Scientist: The target is 1H-3-hydroxy-4-oxoquinaldine 2,4-dioxygenase: MPEVQLHGIRVSYDDQGQGEPVLLFMPGWCGSRRVFDELARRCAQWRRALALDWRGHGRSERTTDDFGFGDLVDDALAVIEASRAQEVVPVAMAHAGWVAIELRRRLGVRILKLVLLDWIVLDPPPPFLGALRSLQDPAQWQQTRDQLFSMWLHGLDIPALTYYVREDMGSYPFEMWARAGREISDAYAKAGSPLQALANLDTPVPVLHLYAQPEDPEYLAAQQSFGAAHPWFQVSKLEARSHFPMYEVPGEMAMVIERSVAA

The starting nanobody, numbered sequentially along its chain, is: QVQLQESGGGLVQPGGSLRLSCAASGSLYSDYIMGWYRQTPGNQRELVATIRSTGRIKYADSLKGRFTISRENAENTVYLQMNSLKPEDTAIYYCKYLEIFWFATSIAYWGQGTQVTVSS

Predicted structure:
């Protein structure tokens, strides 16, 4: 298993397949590259696929030191350079999309496209922001996390997904969930919405938002309207029941991603 | 944890009217979409009309003008008024209650369906 040292912090990643552009799979806060096990394996049939664990997560070095968004950008940059990937397509789960946008700012045209997975790309609604505040509260965070897990797993019987949510994501302590709440809140407050941040890039980057949830038809319609005005943005809605469509329809996702990247 | 109770279906002659109702009860969420879908034999369920917790309404383009969706204030009951009914409107009509949670999650509840038959 490859790793890179970054200022004394060990960052672990998987490296499989061959060919450029290289896919860089980036998990969400309080998760691990395990969420991509099946999807990255399938994508590796056509091109090289890297999947990292952020500092403090998964198989990367655990630390008691605080870190934030900028440190995750540095982790991703370090993996790109250590792997010697020249042309890269970040595949970002949810709020890792903020890192993907910053990778484009830092590396320019080496970032050929962004693939964003299941991300709230419009203005953050007050209930979402309220939940992020509750994750930062020592008295409320565990109940909020457990409610999130229950909602994500509702009506599903997929053992690998249940394990990822309850055992992998559930293994992180308050400090990690509070950090996630802070950093996600700050990113939205600074940038407004992900679609606004993308539109404000000096040079547009092609974007595919590949998502399953929420099943709000107004949410899909707003993205389609944005895409009609911005030819670099495309949205593809998956028929999956959870926030983790890579556990439900990984084959369809791999095909959509490959067709988008090869075009 | 949400129960839907549908009523109002039945047999009607062409040109007639029916009013469907759907009451949602249980542990209800504040951001939701309720509405009606219909299904004819051998086909997928198709949208008829929806109303969001904010009051925003959407109709299938082909049905606008003949069907009206409304909501009883503070009762979590939606109604579908169907006027000028045609044999083509014969279908099973399903109520749907969709809860929208802003951590990329939604939960759908469906009614048992109610038969609407427009005799020729």
């Amino acid at each position: 298993m490859p790793e890179v040292q970054l200022h004394g912090i060990r960052v672990s990643y998987d490296d499989q397949g061959q060919g450029e552009p290289v896919l860089l799979f980036m998990p969400g806060w309080c998760g691990s590259r395990r969420v991509f096990d099946e999807l990255a394996r399938r994508c590796a049939q056509w091109r090289r696929a890297l999947a990292l664990d952020w500092r403090g997560h998964g198989r990367s070095e655990r630390t008691t030191d605080d870190f934030g968004f900028g440190d995750l950008v540095d982790d991703a940059l370090a993996v790109i350079e250590a792997s010697r990937a020249q042309e890269v397509v970040p595949v970002a789960m949810a709020h890792a999309g903020w890192v993907a946008i910053e990778l484009r700012r830092r590396l320019g045209v080496r970032i050929l496209k962004l693939v964003l997975l299941d991300w709230i790309v419009l203005d953050p609604p007050p209930p979402f922001l309220g939940a992020l505040r509750s994750l930062q509260d020592p008295a409320q965070w565990q109940q909020t996390r457990d409610q999130l897990f229950s909602m994500w797993l509702h009506g599903l019987d997929i053992p690998a997904l249940t394990y990822y949510v309850r055992e992998d994501m559930g293994s992180y302590p308050f400090e990690m969930w509070a950090r996630a709440g802070r950093e996600i809140s700050d990113a939205y407050a600074k940038a407004g919405s992900p679609l606004q941040a993308l539109a404000n890039l000096d040079t547009p980057v092609p974007v595919l938002h590949l998502y399953a949830q929420p099943e709000d038809p107004e949410y899909l319609a707003a993205q389609q309207s944005f895409g009609a005005a911005h030819p670099w943005f495309q949205v593809s809605k998956l028929e999956a029941r959870s926030h983790f469509p890579m556990y439900e329809v990984p084959g369809e996702m791999a095909m959509v991603i490959e067709r988008s990247v090869a075009a | 944890q949400v129960q839907l109770q549908e009523s109002g279906g039945g047999l009607v002659q062409p040109g007639g009217s029916l009013r469907l109702s759907c009451a949602a009860s249980g542990s209800l969420y504040s951001d939701y979409i309720m509405g009606w879908y219909r299904q004819t034999p051998g086909n997928q369920r198709e949208l008829v009309a929806t109303i969001r917790s904010t009051g925003r309404i959407k109709y299938a383009d082909s049905l606008k003008g003949r069907f009206t969706i409304s909501r009883e204030n503070a009762e979590n009951t939606v109604y579908l008024q169907m006027n000028s009914l045609k044999p083509e409107d014969t279908a099973i009509y399903y109520c749907k209650y969709l809860e929208i949670f802003w951590f990329a999650t939604s939960i759908a509840y469906w009614g048992q369906g109610t038969q609407v038959t427009v005799s020729s």

Colleague: All the structures and binding changes we discuss are computed, and none is confirmed by measurement.

Scientist: Is predicted binding preserved, improved or reduced by the binder mutations R52G and S106N?

Colleague: Greatly reduced, so the start remains the best design so far. R52, in CDR2, forms salt bridges with the target's D216 and E218, which glycine cannot do. S106, in CDR3, hydrogen-bonds to the target's Q213 and the backbone of E215 while resting against P214. The mutant has no reliable modelled pose, so its new contacts are unknown, and either mutation could be responsible.

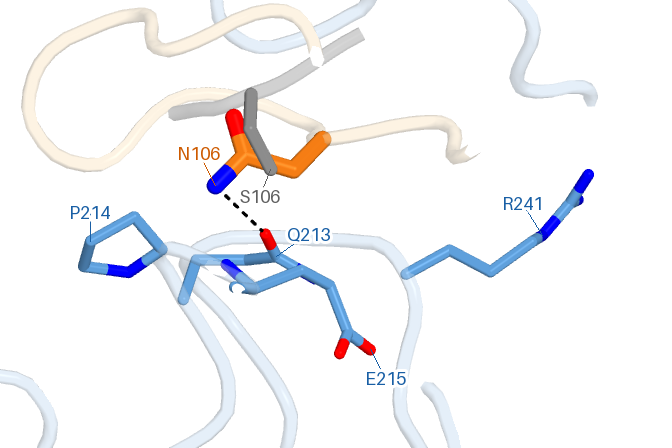
S106N beside target residues Q213, P214, E215 and R241, with the old side chain gray, the new one orange and the target's residues blue. In every panel, a dashed line is a polar contact in that particular model; only those that persist from model to model count as bonds in the text.

Scientist: Would F103W with S106M, both in CDR3, be a gain or a loss?

Colleague: A large predicted loss. F103 nestles against the target's F128, A131, L132 and L148, and its backbone hydrogen-bonds to W152. Tryptophan may be too bulky there, and methionine lacks serine's hydroxyl, but without a dependable pose both ideas are inferences.

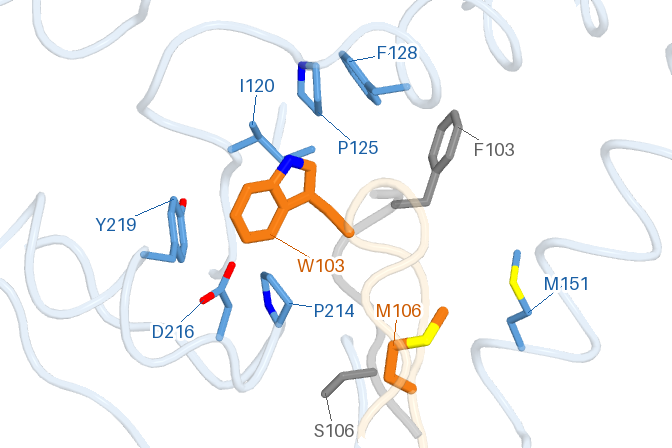
F103W and S106M laid onto the earlier design's pose, with target residues including F128, M151 and P214.

Scientist: With R52K and A104G, how does the binder compare with the best design so far?

Colleague: It is predicted to bind worse. Lysine keeps the charge but lacks arginine's broad guanidinium group for bridging the target's D216 and E218. Glycine removes the CDR3 methyl group that touches the target's H243 and may loosen the loop. The mutant's placement is too uncertain to say which matters.

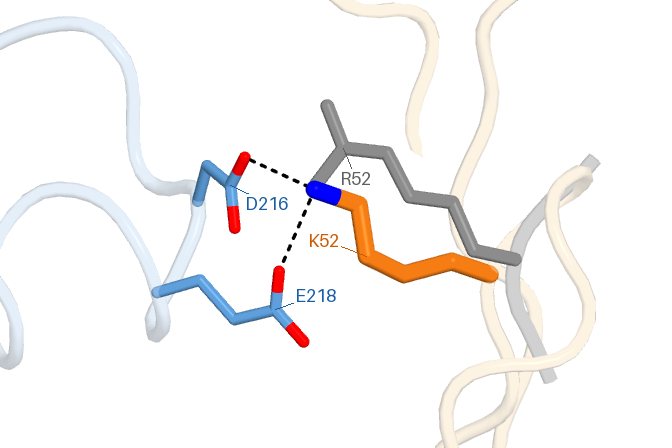
R52K with the target's D216 and E218.

Scientist: Would W102L and S106F make the binder hold on more firmly?

Colleague: No, far less firmly, by prediction. W102, in CDR3, lies against the target's P127 and F128, and leucine offers them less surface. Phenylalanine puts a large nonpolar ring where S106 makes hydrogen bonds. No clear binding arrangement emerges to test either explanation.

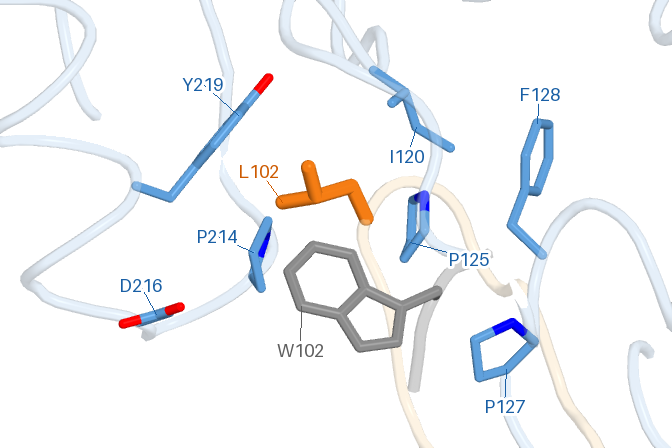
W102L with target residues including P125, P127 and F128.

Scientist: What is the expected effect of K96Y with I107R?

Colleague: Decline. Both are in CDR3, where K96 only grazes the target's E215 and I107 leans on its H154. The mutations remove a positive charge near an acid and replace a compact hydrophobic side chain with a long charged one. Either might hurt, though the new contacts cannot be resolved.

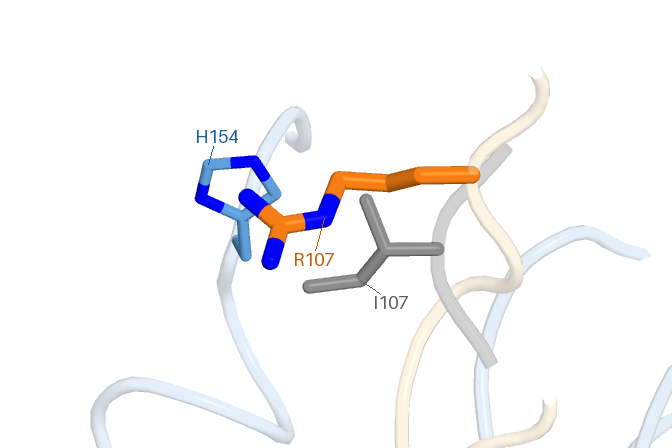
I107R beside the target's H154.

Scientist: Do I33F and R56K preserve, improve or reduce binding?

Colleague: They reduce it in the prediction. I33, in CDR1, sits against the target's P217, where a rigid ring might not fit. R56, in CDR2, just brushes the target's E218, and lysine keeps its charge. Crowding is plausible, but there is no trustworthy pose to show it.

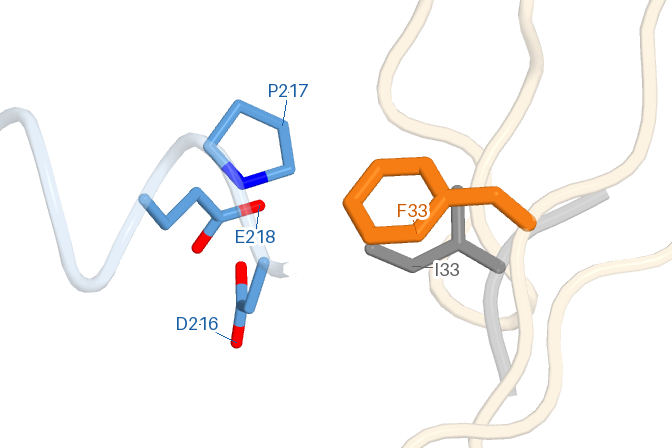
I33F near the target's D216, P217 and E218.

Scientist: Is S106G with I107E a gain or a loss?

Colleague: A predicted loss. Glycine removes the hydroxyl that bonds to the target's Q213 to E215 loop, so bulk is probably not the only concern at 106. Glutamate replaces the hydrophobic contact with the target's H154 by a charge, near an already acidic surface. This mutant also cannot be placed with confidence.

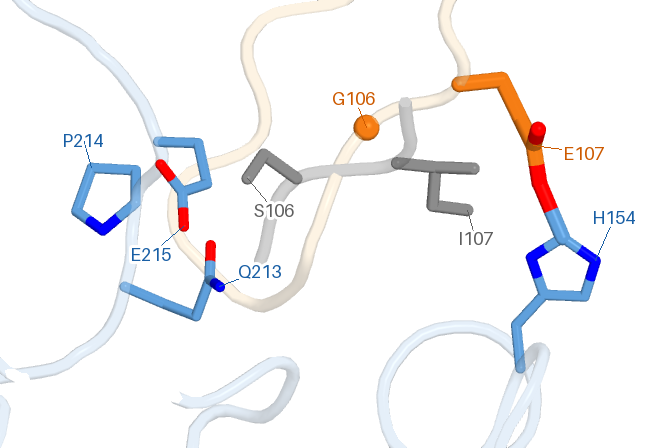
S106G and I107E with the target's H154, Q213, P214 and E215.

Scientist: How does a mutant with I33V and F101L compare?

Colleague: Its computed binding is weaker. Both stay hydrophobic but shrink: position 33 against the target's P217, and position 101, in CDR3, against its helical M151. Aromatic rings pair well with methionine, so leucine may be a poorer partner, although the pose is too unsettled to tell.

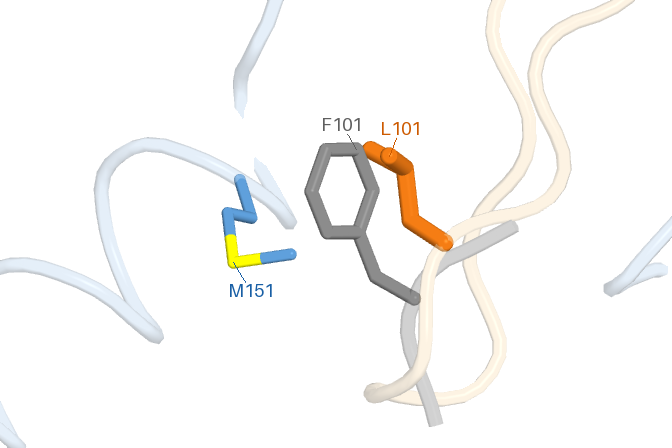
F101L beside the target's M151.

Scientist: Would K96L and Y109G give a firmer hold?

Colleague: No, a much weaker predicted hold, so the start is still the best design so far. K96 and Y109 only skim the target's E215 and H154, respectively, and the mutant has no convincing pose. Such light contacts don't explain the size of the drop. Both flank CDR3 and may support its shape.

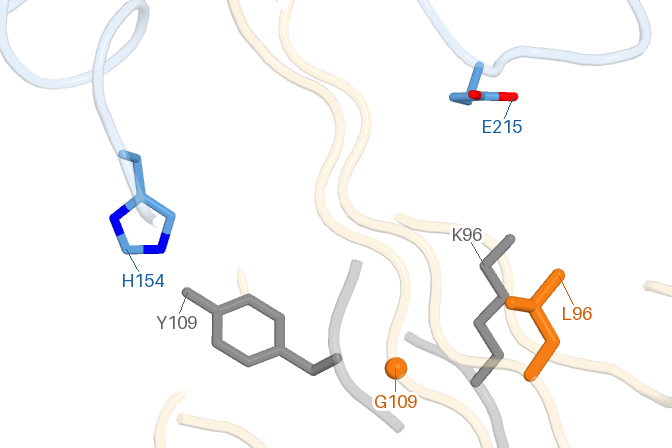
K96L and Y109G with the target's H154 and E215.

Scientist: Briefly, what is the predicted consequence of K58Y with A104F?

Colleague: A large improvement, and this becomes the best design so far. K58, in CDR2, has no consistent target contact, whereas tyrosine lies against the target's helical E218 and A221. A104 touches only the target's H243, while phenylalanine also reaches H95, W119 and I120. Both rings appear to fill unused space, though their contributions can't be separated. Nearby, the binder's I33 shifts from the target's P217 to D216, and framework residue L47 takes up P217. R52 also stops resting against the target's E218, but keeps the salt bridge.

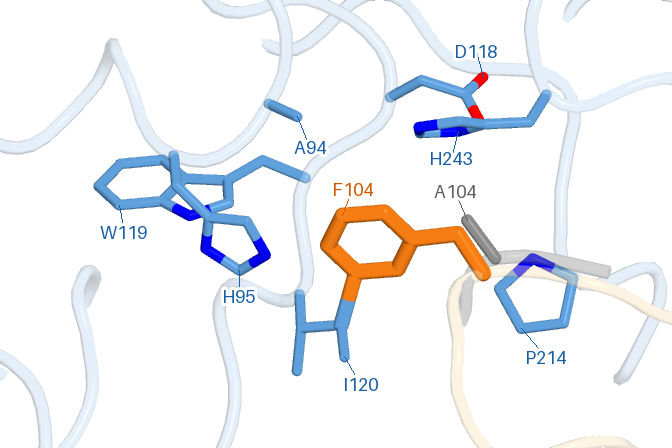
A104F among target residues including H95, W119, I120 and H243.

Scientist: On that background, is binding preserved, improved or reduced by L28I and F103N?

Colleague: Reduced, as modelled, so neither is kept from this mutant. Position 28, in CDR1, has no stable target contact either way. F103 here touches the target's L148 and bonds through its backbone to W152, whereas asparagine meets P125 instead. The binder's Y58 gains the target's P217, but R52 loses its salt bridge to E218 and F104 leaves H243. That rearrangement may be the cost.

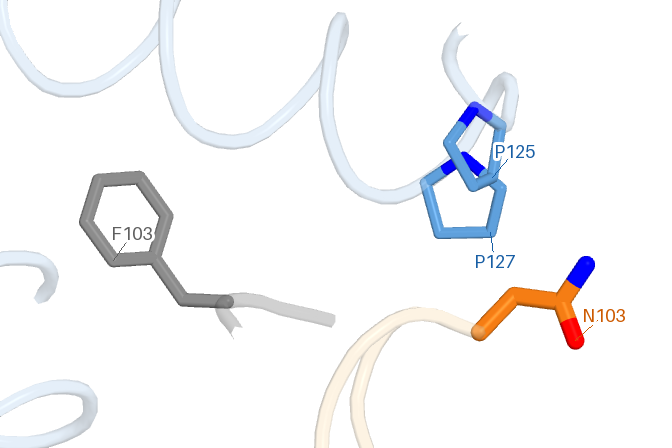
F103N near the target's P125 and P127, with the old binder laid onto the new pose.

Scientist: Would E99L with F103N be a gain or a loss?

Colleague: A predicted gain, and both carry forward in the new best design so far. This time N103 rests against the target's L148 and M151, without the backbone bond to W152. The binder's Y58 lets go of the target's A221, and F104 of H243. Position 99, in CDR3, makes no lasting contact before or after, so contacts don't readily explain the gain. Removing a negative charge near an acidic target, or reshaping the loop, might help. Since F103N appears in both a loss and a gain, its context seems to matter.

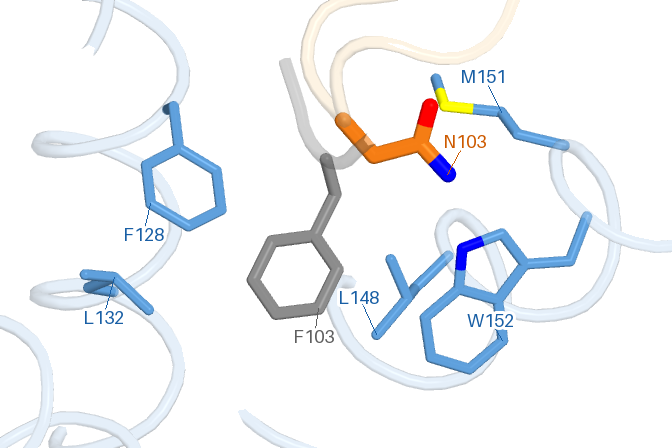
F103N with target residues including L148, M151 and W152.

Scientist: With N103F and A108D, how does the binder compare with that design?

Colleague: It is expected to bind worse. The restored phenylalanine leaves the target's L148 and M151 for I120, P125 and Y219, a patch the binder's F104 otherwise occupies, so the rings may compete. F104 picks up the target's W152, and Y58 regains A221. In CDR3, A108 lightly touches the target's E215, but aspartate makes no steady contact, and the binder's K96 loses the salt bridge it now has with E215. Charge repulsion could contribute too.

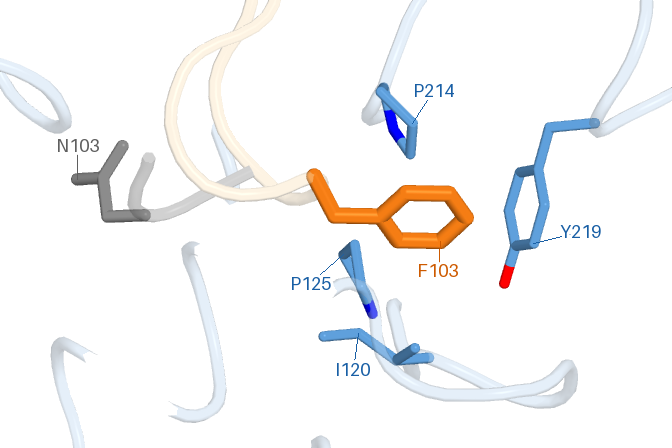
N103F with the target's I120, P125, P214 and Y219, with the old binder laid onto the new pose.

Scientist: Would Y58K and F101M hold the target more firmly?

Colleague: No, less firmly in the model. Lysine loses tyrosine's contact with the target's E218 despite its complementary charge, and the binder's I33, L47 and R52 shift back toward their starting contacts. Methionine at 101 still meets the target's M151. That suggests the ring at 58 matters, though F101M could share the blame.

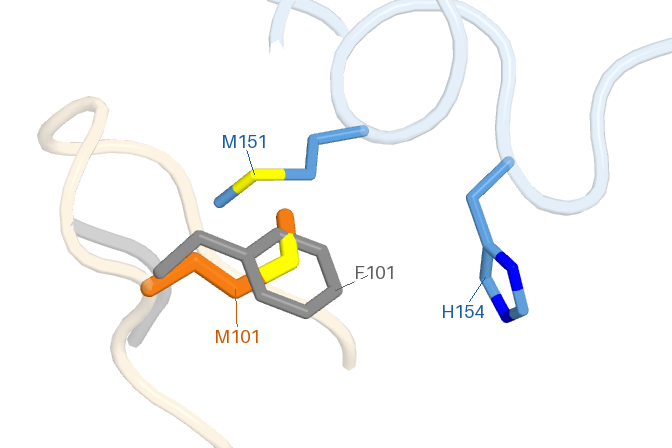
F101M beside the target's M151 and H154.

Scientist: In short, what do L98F and F104I do to predicted binding?

Colleague: A steep decline. L98, in CDR3, fits against the target's E215, whereas phenylalanine only brushes E215, D216 and P217. F104 contacts the target's I120, P125, P214 and Y219, while isoleucine keeps just I120 and adds F128. The binder's I33 also loses the target's D216, and new contacts from Y58 to P217 and T105 to W152 evidently don't compensate. Shape seems to count as well as hydrophobicity.

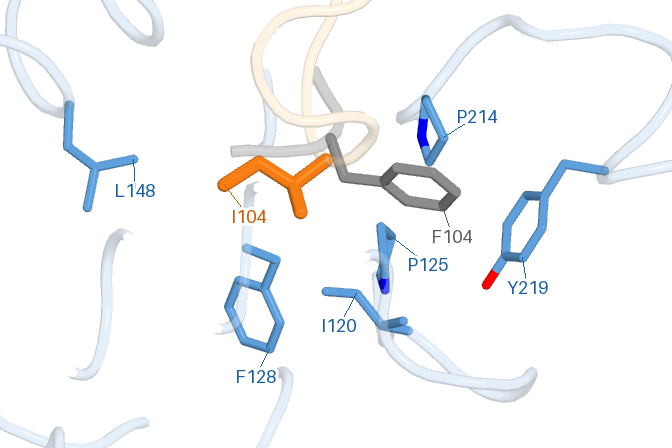
F104I among target residues including I120, P125, F128, P214 and Y219.

Scientist: Is binding preserved, improved or reduced with Y58Q and S106L?

Colleague: Sharply reduced, by prediction, with no credible pose. Glutamine removes the ring lying against the target's E218, and leucine cannot replace serine's side-chain hydrogen bonding to the target's Q213 to E215 loop. Either loss could be enough.

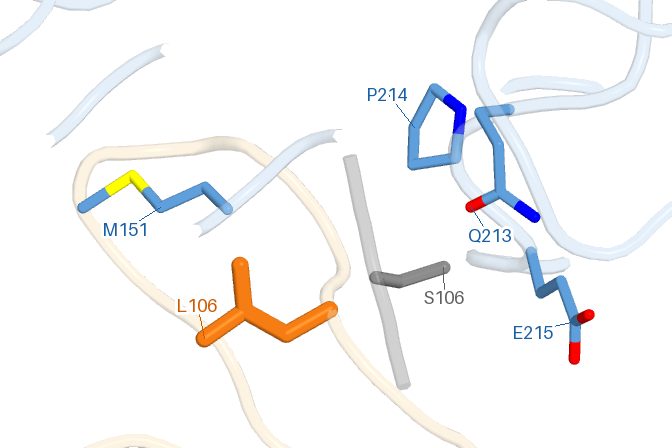
S106L laid onto the earlier design's pose, with the target's M151, Q213, P214 and E215.

Scientist: Which design is best overall?

Colleague: The one carrying K58Y, E99L, F103N and A104F. It is predicted to bind far better than the start, with moderate confidence in its interface. Its sequence is: QVQLQESGGGLVQPGGSLRLSCAASGSLYSDYIMGWYRQTPGNQRELVATIRSTGRIYYADSLKGRFTISRENAENTVYLQMNSLKPEDTAIYYCKYLLIFWNFTSIAYWGQGTQVTVSS

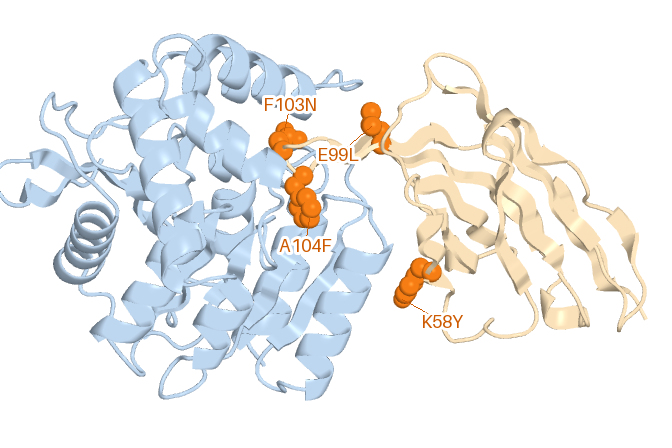
The whole final complex, with the target pale blue, the binder pale orange and side chains that differ from the start as orange spheres.

Scientist: What does this target want from a binder?

Colleague: The predictions favor hydrophobic CDR3 side chains alongside positive charges. Binder F104 fills the target's I120, P125, P214 and Y219 patch. F101, W102 and the smaller N103 cover the target's helical surface around L148 and M151, and I107 meets H154. For the target's acidic stretch, the binder offers K96 to E215, R52 to D216 and E218, and R56 to E218. The Y58 ring and the aliphatic I33, L47, L98 and I100 fit against that same stretch.

They also favor keeping serine at binder position 106 for its hydrogen bonds, since every mutant that replaces it fares worse. They argue against adding acidic residues at 107 or 108, giving up the rings at 58, 101, 102, 104 or 109, or replacing R52 or K96. Because mutations always come in pairs, each single-position preference remains an inference.